Target, Cys-tRNA(Pro) deacylase from Gleimia hominis: MSKTKKAAGSESTAALQELHNKGIAFEELAYHHENNFDGGFGKEAAQKLGYDPSEVFKTLIIEVDNEPYSVIISAADRVSLKNLARVTKGKKASFMDPHKAQVRTGYVVGGISPFGQKRPCQVVVDARATTLEYMIVSGGGRGLSVRLRTRDLIEATHAIVGDFAAR

Starting nanobody, numbered sequentially along its chain: QVKLEESGGGLVQAGGSLRLSCAASGRTSGIVRTGWFRQTPGKERELVAAIDYVFDDTHYADSVKGRFTISRDNAKSTVYLQMNSLKPEDTAVYYCAAYDSSTGELYWGPGTQVTVSS

Predicted starting complex, target first:
């Protein structure tokens, strides 16, 4: 697959570079223009373009027993911290301070990609993702997302899979 | 930028079939997804079917599943909508729209009328 460099505003993000370097097929979605999106590629944009909005996931940095995890969950769901702790075989989970998360990952909170983080950490993916052939996650820039096969994301990140969505 | 032109519309009896074509010309290299939309007077355009260019993954509106098939021919830069078992409620102007990931914009064709008589 030939990468279309500079498609996202003439800049390539660390996330896109990692995906390209690993030979992972992905759709590059939503080069952000103020007129097209309210701050990014989200559930409503996905639906308008014919993507399944349940494919849209967010990446959060959560500490379990003071160890950071990149936690991937549907954009429509909230994390159950108790269940996340159990899935990671830990005792206590808490969200990382937003500024610390930005410094660690090199991304802005709300646009954190599981790919290309400055200081990567163990990835954990909510089990509902495994019912989907494709996932949409941040591409590491404002209004930039990538759509890739769920299997490729899980394999590339060596993700732990578990059920931690709040009910 | 890409230019799109639909063809294949017309008048058809209920239960009949039509095949719409969306030919792309100009700058096509950034196009990653094409969809067919339809619009009746007084209503918003609704997505009917879409196909992506990386995986050839398809999406269909519930109202057309099992009757319509979207496909593409990369060599001809053309996307097709095969419409079978047509119903009067399928009557609309059909538009193709191509999503260019390099610009973040949808580009629209001028549309083609499909009329299904009872």
């Amino acid at each position: 697959m030939s990468k279309t460099k500079k498609a996202a505003g003439s800049e390539s993000t660390a996330a896109l570079q990692e995906l390209h370097n690993k030979g992972i097929a992905f759709e590059e979605l939503a080069y952000h223009h103020e007129n097209n999106f309210d701050g990014g590629f989200g559930k409503e944009a996905a639906q308008k373009l014919g993507y399944d909005p349940s494919e849209v996931f967010k990446t959060l940095i959560i500490e379990v027993d003071n160890e950071p995890y990149s936690v991937i969950i549907s954009a429509a769901d909230r994390v159950s911290l108790k269940n996340l702790a159990r899935v990671t075989k830990g005792k206590k989970a808490s969200f990382m301070d937003p500024h610390k998360a930005q410094v660690r990952t090199g991304y802005v909170v709300g646009g954190i990609s599981p790919f290309g983080q400055k200081r990567p950490c163990q990835v954990v993916v909510d089990a509902r993702a495994t019912t989907l052939e494709y996932m949409i996650v941040s591409g590491g820039g404002r209004g930039l997302s990538v759509r890739l096969r769920t299997r490729d994301l899980i394999e590339a990140t060596h993700a732990i899979v578990g059920d931690f969505a709040a009910r | 930028q890409v230019k799109l032109e639909e063809s294949g519309g017309g008048l058809v009896q209920a239960g009949g079939s039509l095949r719409l074509s969306c030919a792309a010309s100009g700058r096509t290299s950034g196009i990653v997804r094409t969809g067919w939309f339809r619009q009746t007077p007084g209503k918003e355009r609704e997505l009917v079917a879409a196909i992506d260019y990386v995986f050839d993954d398809t999406h269909y509106a519930d109202s057309v599943k099992g009757r319509f098939t979207i496909s593409r021919d990369n060599a001809k830069s053309t996307v097709y909508l095969q419409m079978n078992s047509l119903k009067p409620e399928d009557t609309a102007v059909y538009y193709c729209a191509a999503y260019d990931s390099s610009t973040g914009e949808l580009y629209w064709g001028p549309g083609t009328q499909v009329t299904v008589s009872s």

All structures and outcomes described here were computed with a structural model and remain unverified by measurement.

## Trial 1: Position 57

The starting design served as the running best. Its CDR2 residue Asp57, replaced in p.Asp57Arg, had formed a salt bridge with target Arg147 and rested against Tyr134, near Glu55. The variant's predicted binding was judged far worse. No reliable binding geometry emerged, plausibly because an attraction to Arg147 had become a repulsion.

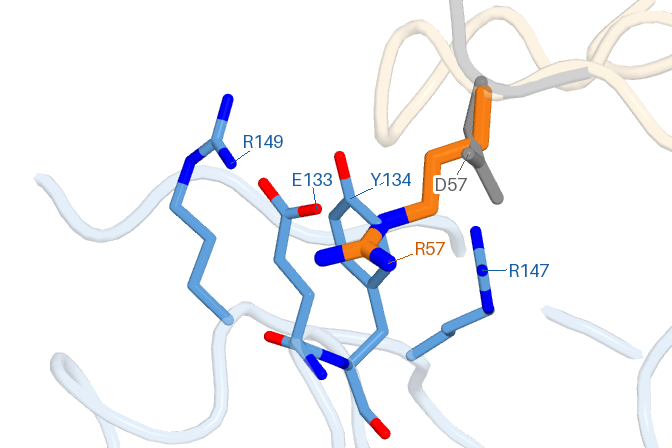
Mutation p.Asp57Arg overlaid on the earlier pose, with the old side chain gray, the new one orange, and target residues including Tyr134 and Arg147 blue. Throughout, dashed lines are the polar contacts of just the one model drawn; the text counts only contacts that most of the models share.

## Trial 2: Positions 33, 99 and 106

This trial combined p.Arg33Gln, p.Tyr99Lys and p.Leu106Arg. In CDR1, Arg33 had hydrogen-bonded to the target backbone at Leu49 and Gly50. In CDR3, Tyr99 had touched target Leu29, Ala30 and Leu49, and Leu106 had also met Leu49. In the model, this form performed far worse than the running best. Its placement was uncertain, but two new charges may have suited the target's leucines poorly.

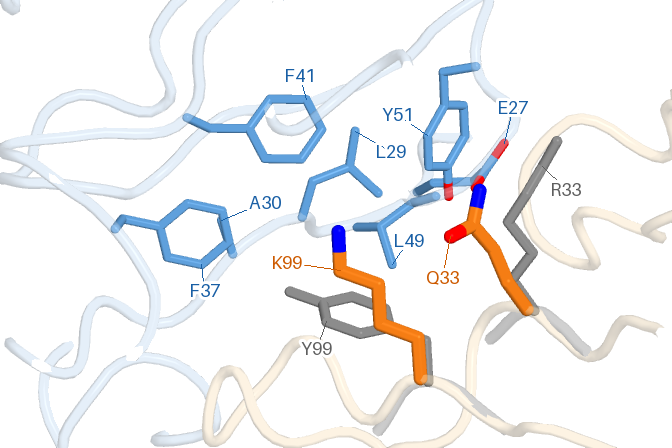
Overlay of p.Arg33Gln and p.Tyr99Lys on the earlier pose, with target Leu29, Leu49 and Tyr51.

## Trial 3: Positions 33, 55 and 102

Mutations p.Arg33Leu, p.Phe55Asp and p.Ser102Thr came together. Arg33 had bonded to the target backbone, Ser102 had lacked a steady partner, and Phe55 in CDR2 had nestled among target Ala25, Glu27, Tyr134, Leu148 and Arg149. The predicted effect on affinity was severely detrimental. New contacts could not be assigned, although losing the aromatic ring or the arginine's hydrogen bonds could have contributed.

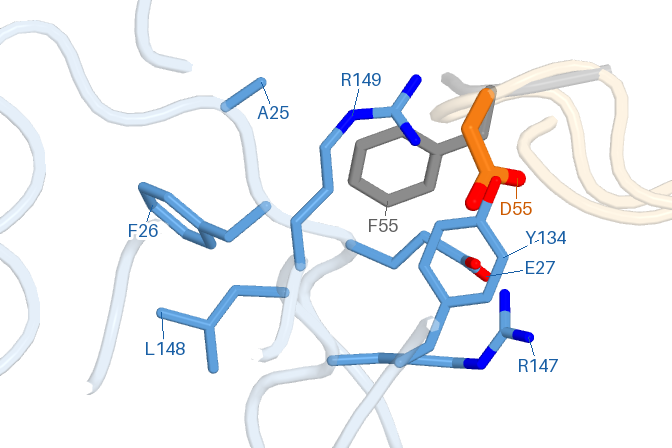
Overlay of p.Phe55Asp on the earlier pose, with target Glu27, Tyr134 and Arg149.

## Trial 4: Positions 54, 57 and 105

Next came p.Val54Ile, p.Asp57Asn and p.Glu105Asp. Val54 had touched target Phe26 and Glu27, Asp57 had paired with Arg147, and Glu105 had made no lasting contact. Against the running best, the variant lost heavily on predicted affinity. It found no dependable pose, and the missing salt bridge was one possible cause.

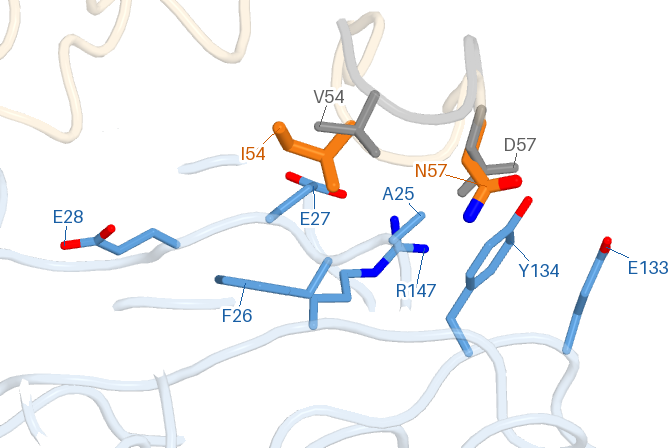
Overlay of p.Val54Ile and p.Asp57Asn on the earlier pose, with target Phe26, Glu27 and Arg147.

## Trial 5: Positions 33, 54 and 101

Mutations p.Arg33Gly, p.Val54Leu and p.Ser101Arg replaced the backbone-bonding arginine, the valine beside target Phe26, and a CDR3 serine that had grazed target Glu28. Computed binding was judged far worse than that of the running best. With no trustworthy complex to inspect, the loss could not be traced to one mutation.

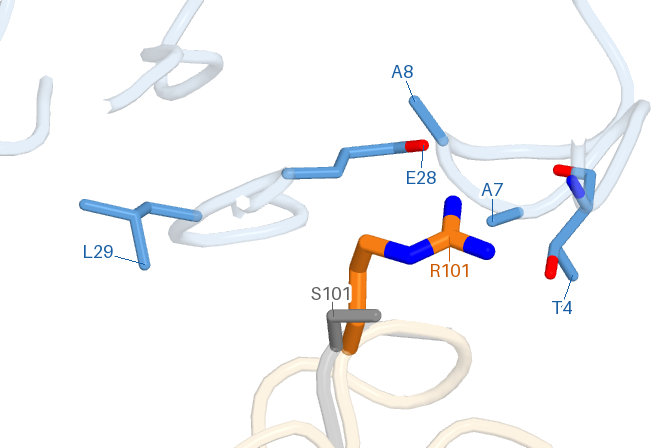
Overlay of p.Ser101Arg on the earlier pose, with target Ala7, Ala8 and Glu28.

## Trial 6: Positions 55, 104 and 106

This variant carried p.Phe55Ile, p.Gly104Tyr and p.Leu106Trp. Phe55 had occupied the site beside target Tyr134, Gly104 had brushed Tyr31, and Leu106 had leaned on Leu49. It was predicted to perform far worse than the running best. Its pose was unresolved, and either poorer packing at position 55 or crowding in CDR3 might have been responsible.

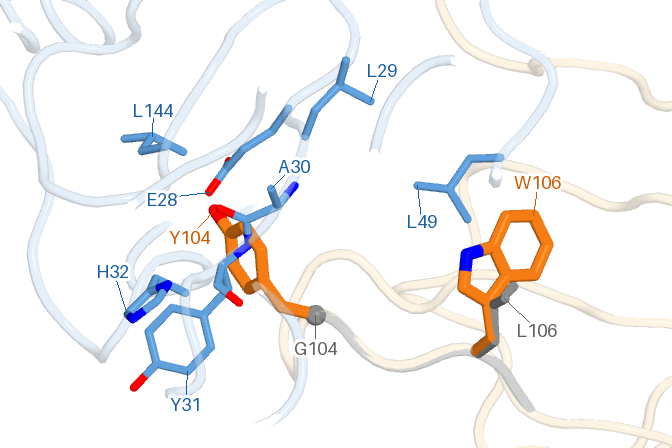
Overlay of p.Gly104Tyr and p.Leu106Trp on the earlier pose, with target Ala30, Tyr31 and Leu49.

## Trial 7: Position 57

Here p.Asp57Asn alone altered the partner of target Arg147. The expected effect on affinity was strongly detrimental, and the nanobody could not be placed reliably. Asparagine has nearly the shape of aspartate but no charge, so the charge appeared to be what mattered. This mutation could have sufficed to explain trial 4.

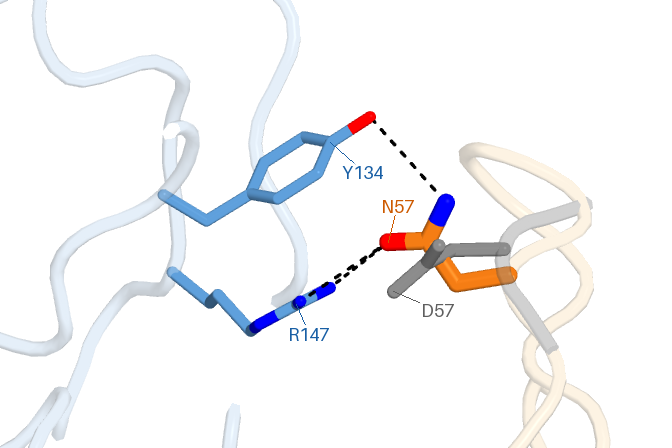
Mutation p.Asp57Asn with target Tyr134 and Arg147.

## Trial 8: Positions 52, 57 and 101

Mutations p.Asp52Gln, p.Asp57Arg and p.Ser101Tyr were combined. Binder Asp52 had lain against the like-charged target Glu27, Asp57 against Arg147, and Ser101 at the edge of Glu28. The variant lost to the running best by a wide margin on computed affinity, and no clear pose emerged. Any relief of repulsion at position 52 was probably overwhelmed, since p.Asp57Arg had been damaging alone.

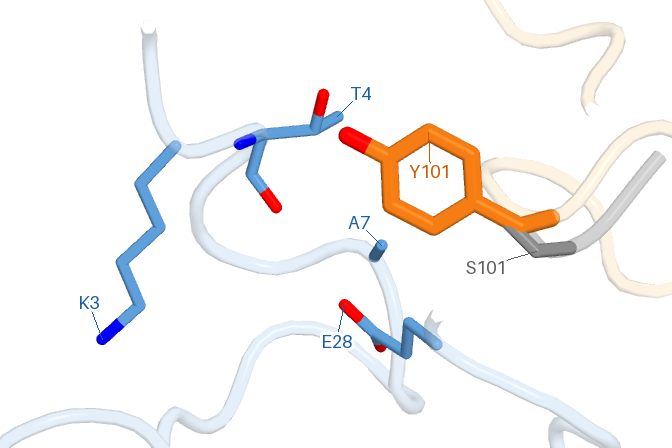
Overlay of p.Ser101Tyr on the earlier pose, with target Thr4, Ala7 and Glu28.

## Trial 9: Position 101

Mutation p.Ser101Phe enlarged the serine that had only skimmed target Glu28. Predicted binding was judged far worse, leaving the starting design still the running best. No credible pose was available to explain this. The position may require a small residue, consistent with the earlier variants containing arginine or tyrosine there.

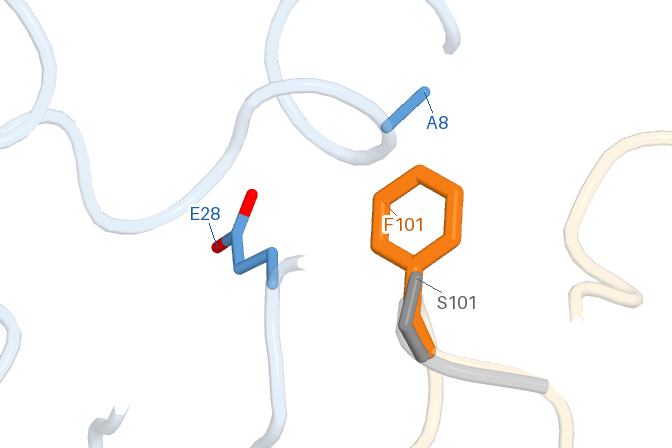
Mutation p.Ser101Phe with target Ala8 and Glu28.

## Trial 10: Position 104

Mutation p.Gly104Leu added a side chain where CDR3 had lightly touched target Tyr31. In the model, this form performed better than the running best and replaced it. Leu104 packed against target Glu28 and Ala30, probably burying more nonpolar surface.

The pose also shifted. Framework Phe37 reached target Lys48 and Gly50, and binder His59 moved from target Gly50 to target Asp52. Binder Arg33 lost its hydrogen bond to Leu49, and binder Asp52 its packing against Glu27.

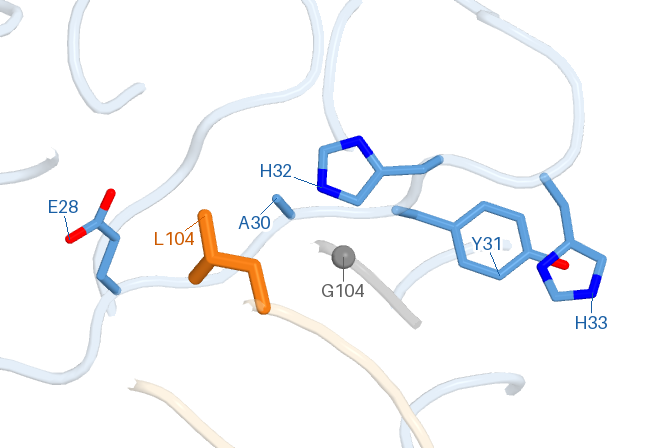
Mutation p.Gly104Leu with target Glu28, Ala30 and Tyr31.

## Trial 11: Positions 32, 34 and 105

Mutations p.Val32Ile, p.Thr34Val and p.Glu105Leu followed. Neither CDR1 residue had held a steady contact, while Glu105 had grazed target His32. The predicted effect on affinity was beneficial, and all three were carried forward. Ile32 met target Glu27 and Leu105 met target His32, while Val34 had no steady partner and binder Phe37 lost touch with Gly50. Added packing may have helped, but no mutation could be credited individually.

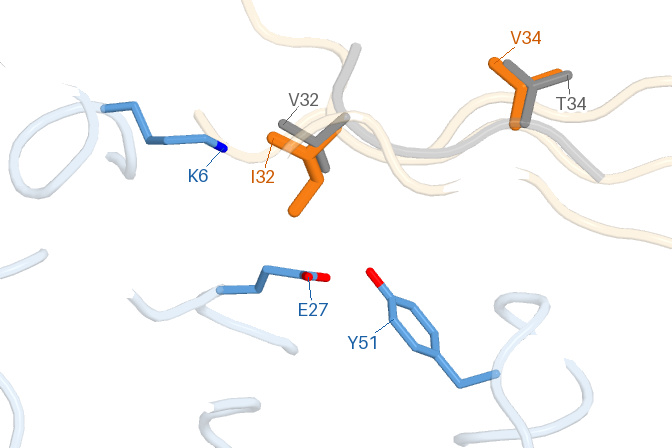
Mutations p.Val32Ile and p.Thr34Val with target Lys6, Glu27 and Tyr51.

## Trial 12: Position 55

Mutation p.Phe55Pro removed the ring lying among target Ala25, Glu27, Tyr134, Leu148 and Arg149. Against the running best, the variant lost badly on modelled affinity. It had no convincing pose. Proline probably could not fill the site and may also have distorted CDR2.

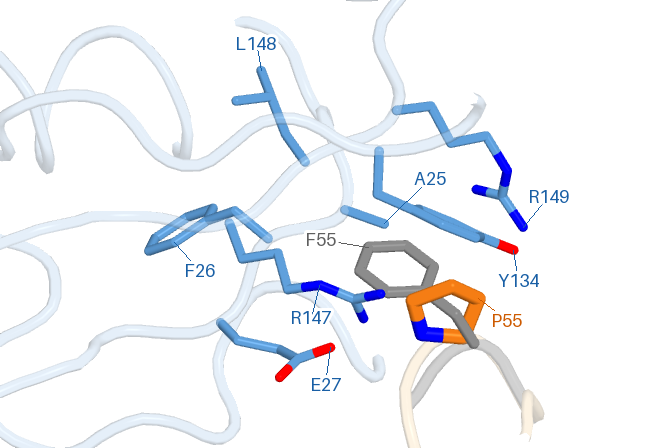
Overlay of p.Phe55Pro on the earlier pose, with target Ala25, Tyr134 and Leu148.

## Trial 13: Position 59

Mutation p.His59Tyr changed the CDR2 residue resting on target Asp52. Its predicted binding was judged better, and it became the running best. Tyr59 kept the same partner, and framework Leu47 gained contact with target Gln47. The larger ring may have seated this edge of the interface more snugly.

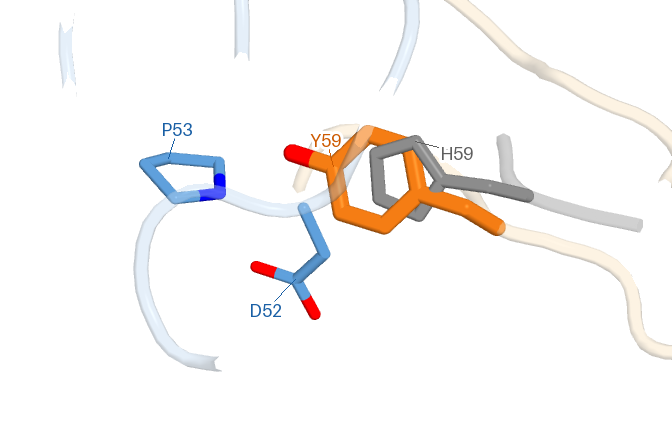
Mutation p.His59Tyr with target Asp52 and Pro53.

## Trial 14: Position 55

Mutation p.Phe55Tyr added a hydroxyl to a ring whose target neighbours now also included Arg147. This form was predicted to perform worse than the running best. Tyr55 retained target Glu27, Tyr134 and Arg149 but lost Ala25, Arg147 and Leu148, suggesting that the hydroxyl kept the ring from settling fully.

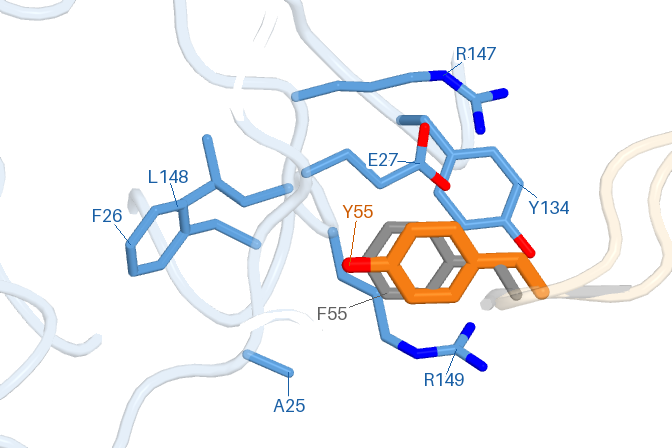
Mutation p.Phe55Tyr with target Glu27, Tyr134 and Arg149.

## Trial 15: Position 105

Mutation p.Leu105Thr replaced a leucine that by now had no persistent target contact. No appreciable effect on affinity was expected, and leucine was retained. Threonine likewise found no partner, suggesting that leucine's packing here was dispensable.

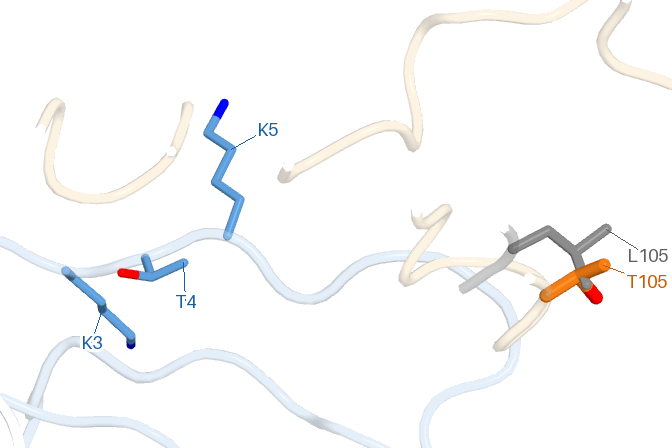
Mutation p.Leu105Thr with target Lys3, Thr4 and Lys5.

## Trial 16: Position 59

Mutation p.Tyr59Arg exchanged the ring against target Asp52 for a flexible, positive side chain. Against the running best, the variant lost on predicted affinity. Arg59 touched target Tyr51 and Asp52 and hydrogen-bonded to the Tyr51 backbone, but binder Arg33 and Leu47 lost their packing against Gly50 and Gln47, respectively. Those losses may have outweighed the new bond.

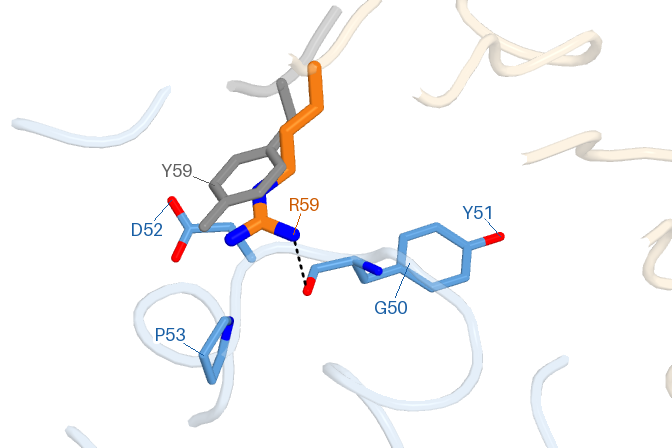
Mutation p.Tyr59Arg with target Gly50, Tyr51 and Asp52.

## Trial 17: Position 57

Mutation p.Asp57Ser shortened and neutralized the residue contacting target Tyr134 and Arg147. Computed binding was judged far worse than that of the running best. Ser57 still touched Tyr134 and hydrogen-bonded to Arg147, but the pose shifted and binder Leu47 left Gln47. A neutral hydrogen bond apparently could not replace the salt bridge.

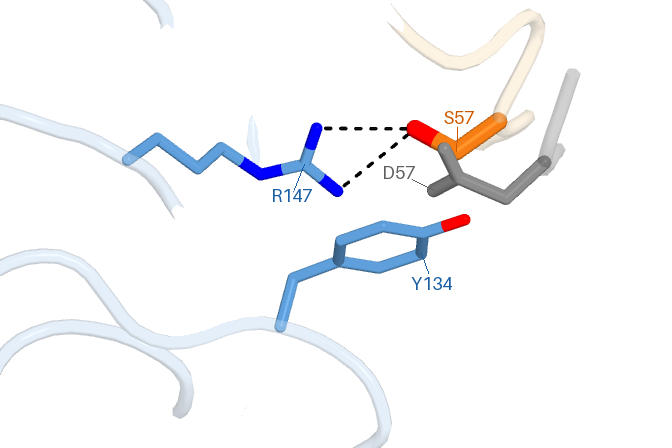
Mutation p.Asp57Ser with target Tyr134 and Arg147.

## Trial 18: Positions 54, 59 and 106

Mutations p.Val54Arg, p.Tyr59Lys and p.Leu106Thr altered residues touching target Glu27, Asp52 and Leu49, respectively. In the model, this form performed far worse than the running best. All three contacts survived, Arg54 bonded to the backbone of target Phe26, and Lys59 formed a salt bridge with target Asp52, although binder Leu47 left Gln47. The contacts did not explain so large a loss.

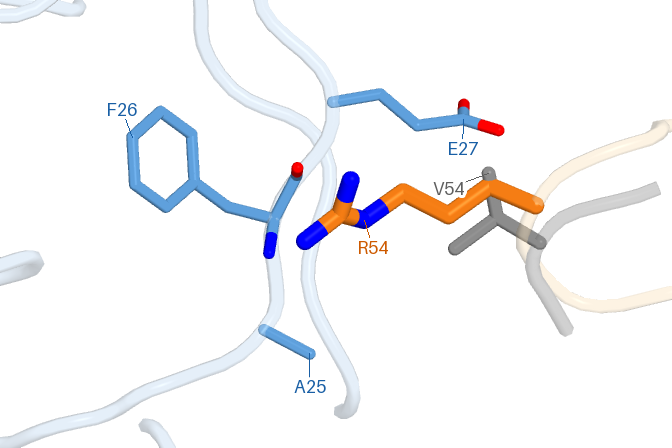
Mutation p.Val54Arg with target Ala25, Phe26 and Glu27.

## The resulting design

The overall best design came from trial 13 and carried p.Val32Ile, p.Thr34Val, p.His59Tyr, p.Gly104Leu and p.Glu105Leu. It was predicted to bind far better than the starting nanobody, with a confidently modelled interface.

Final sequence: QVKLEESGGGLVQAGGSLRLSCAASGRTSGIIRVGWFRQTPGKERELVAAIDYVFDDTYYADSVKGRFTISRDNAKSTVYLQMNSLKPEDTAVYYCAAYDSSTLLLYWGPGTQVTVSS

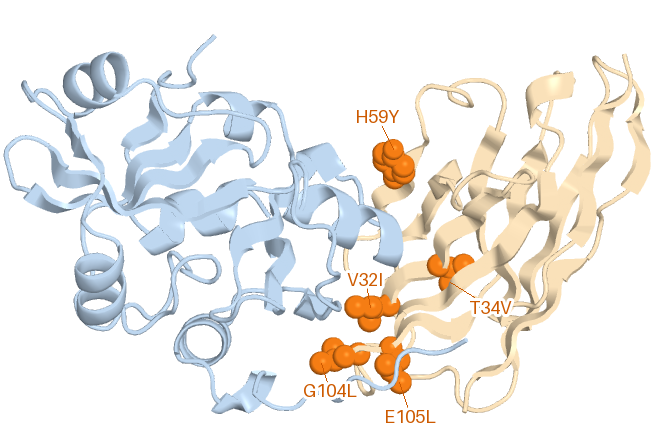
The final complex, with the target pale blue, the binder pale orange, and side chains differing from the start as orange spheres.

The predictions favored two anchors in the binder's CDR2: a negative charge at position 57, paired with target Arg147, and phenylalanine at 55, packed among target Ala25, Tyr134 and Leu148. They also favored leucine over glycine at 104, against target Glu28 and Ala30, and tyrosine over histidine or arginine at 59, against target Asp52.

Support for other binder positions came only from combined mutations. The best design used Ile32 and Val54 against target Glu27, Arg33 to bond with the backbone of Gly50, and the largely nonpolar Tyr99 and Leu106 to cover Leu49.

The predictions disfavored neutralizing or reversing the charge at binder position 57, removing or hydroxylating the ring at 55, and placing a bulky residue at 101, whereas 105 tolerated either leucine or threonine. New hydrogen bonds and salt bridges did not by themselves improve predicted binding. The favored variants added packing while preserving both anchors.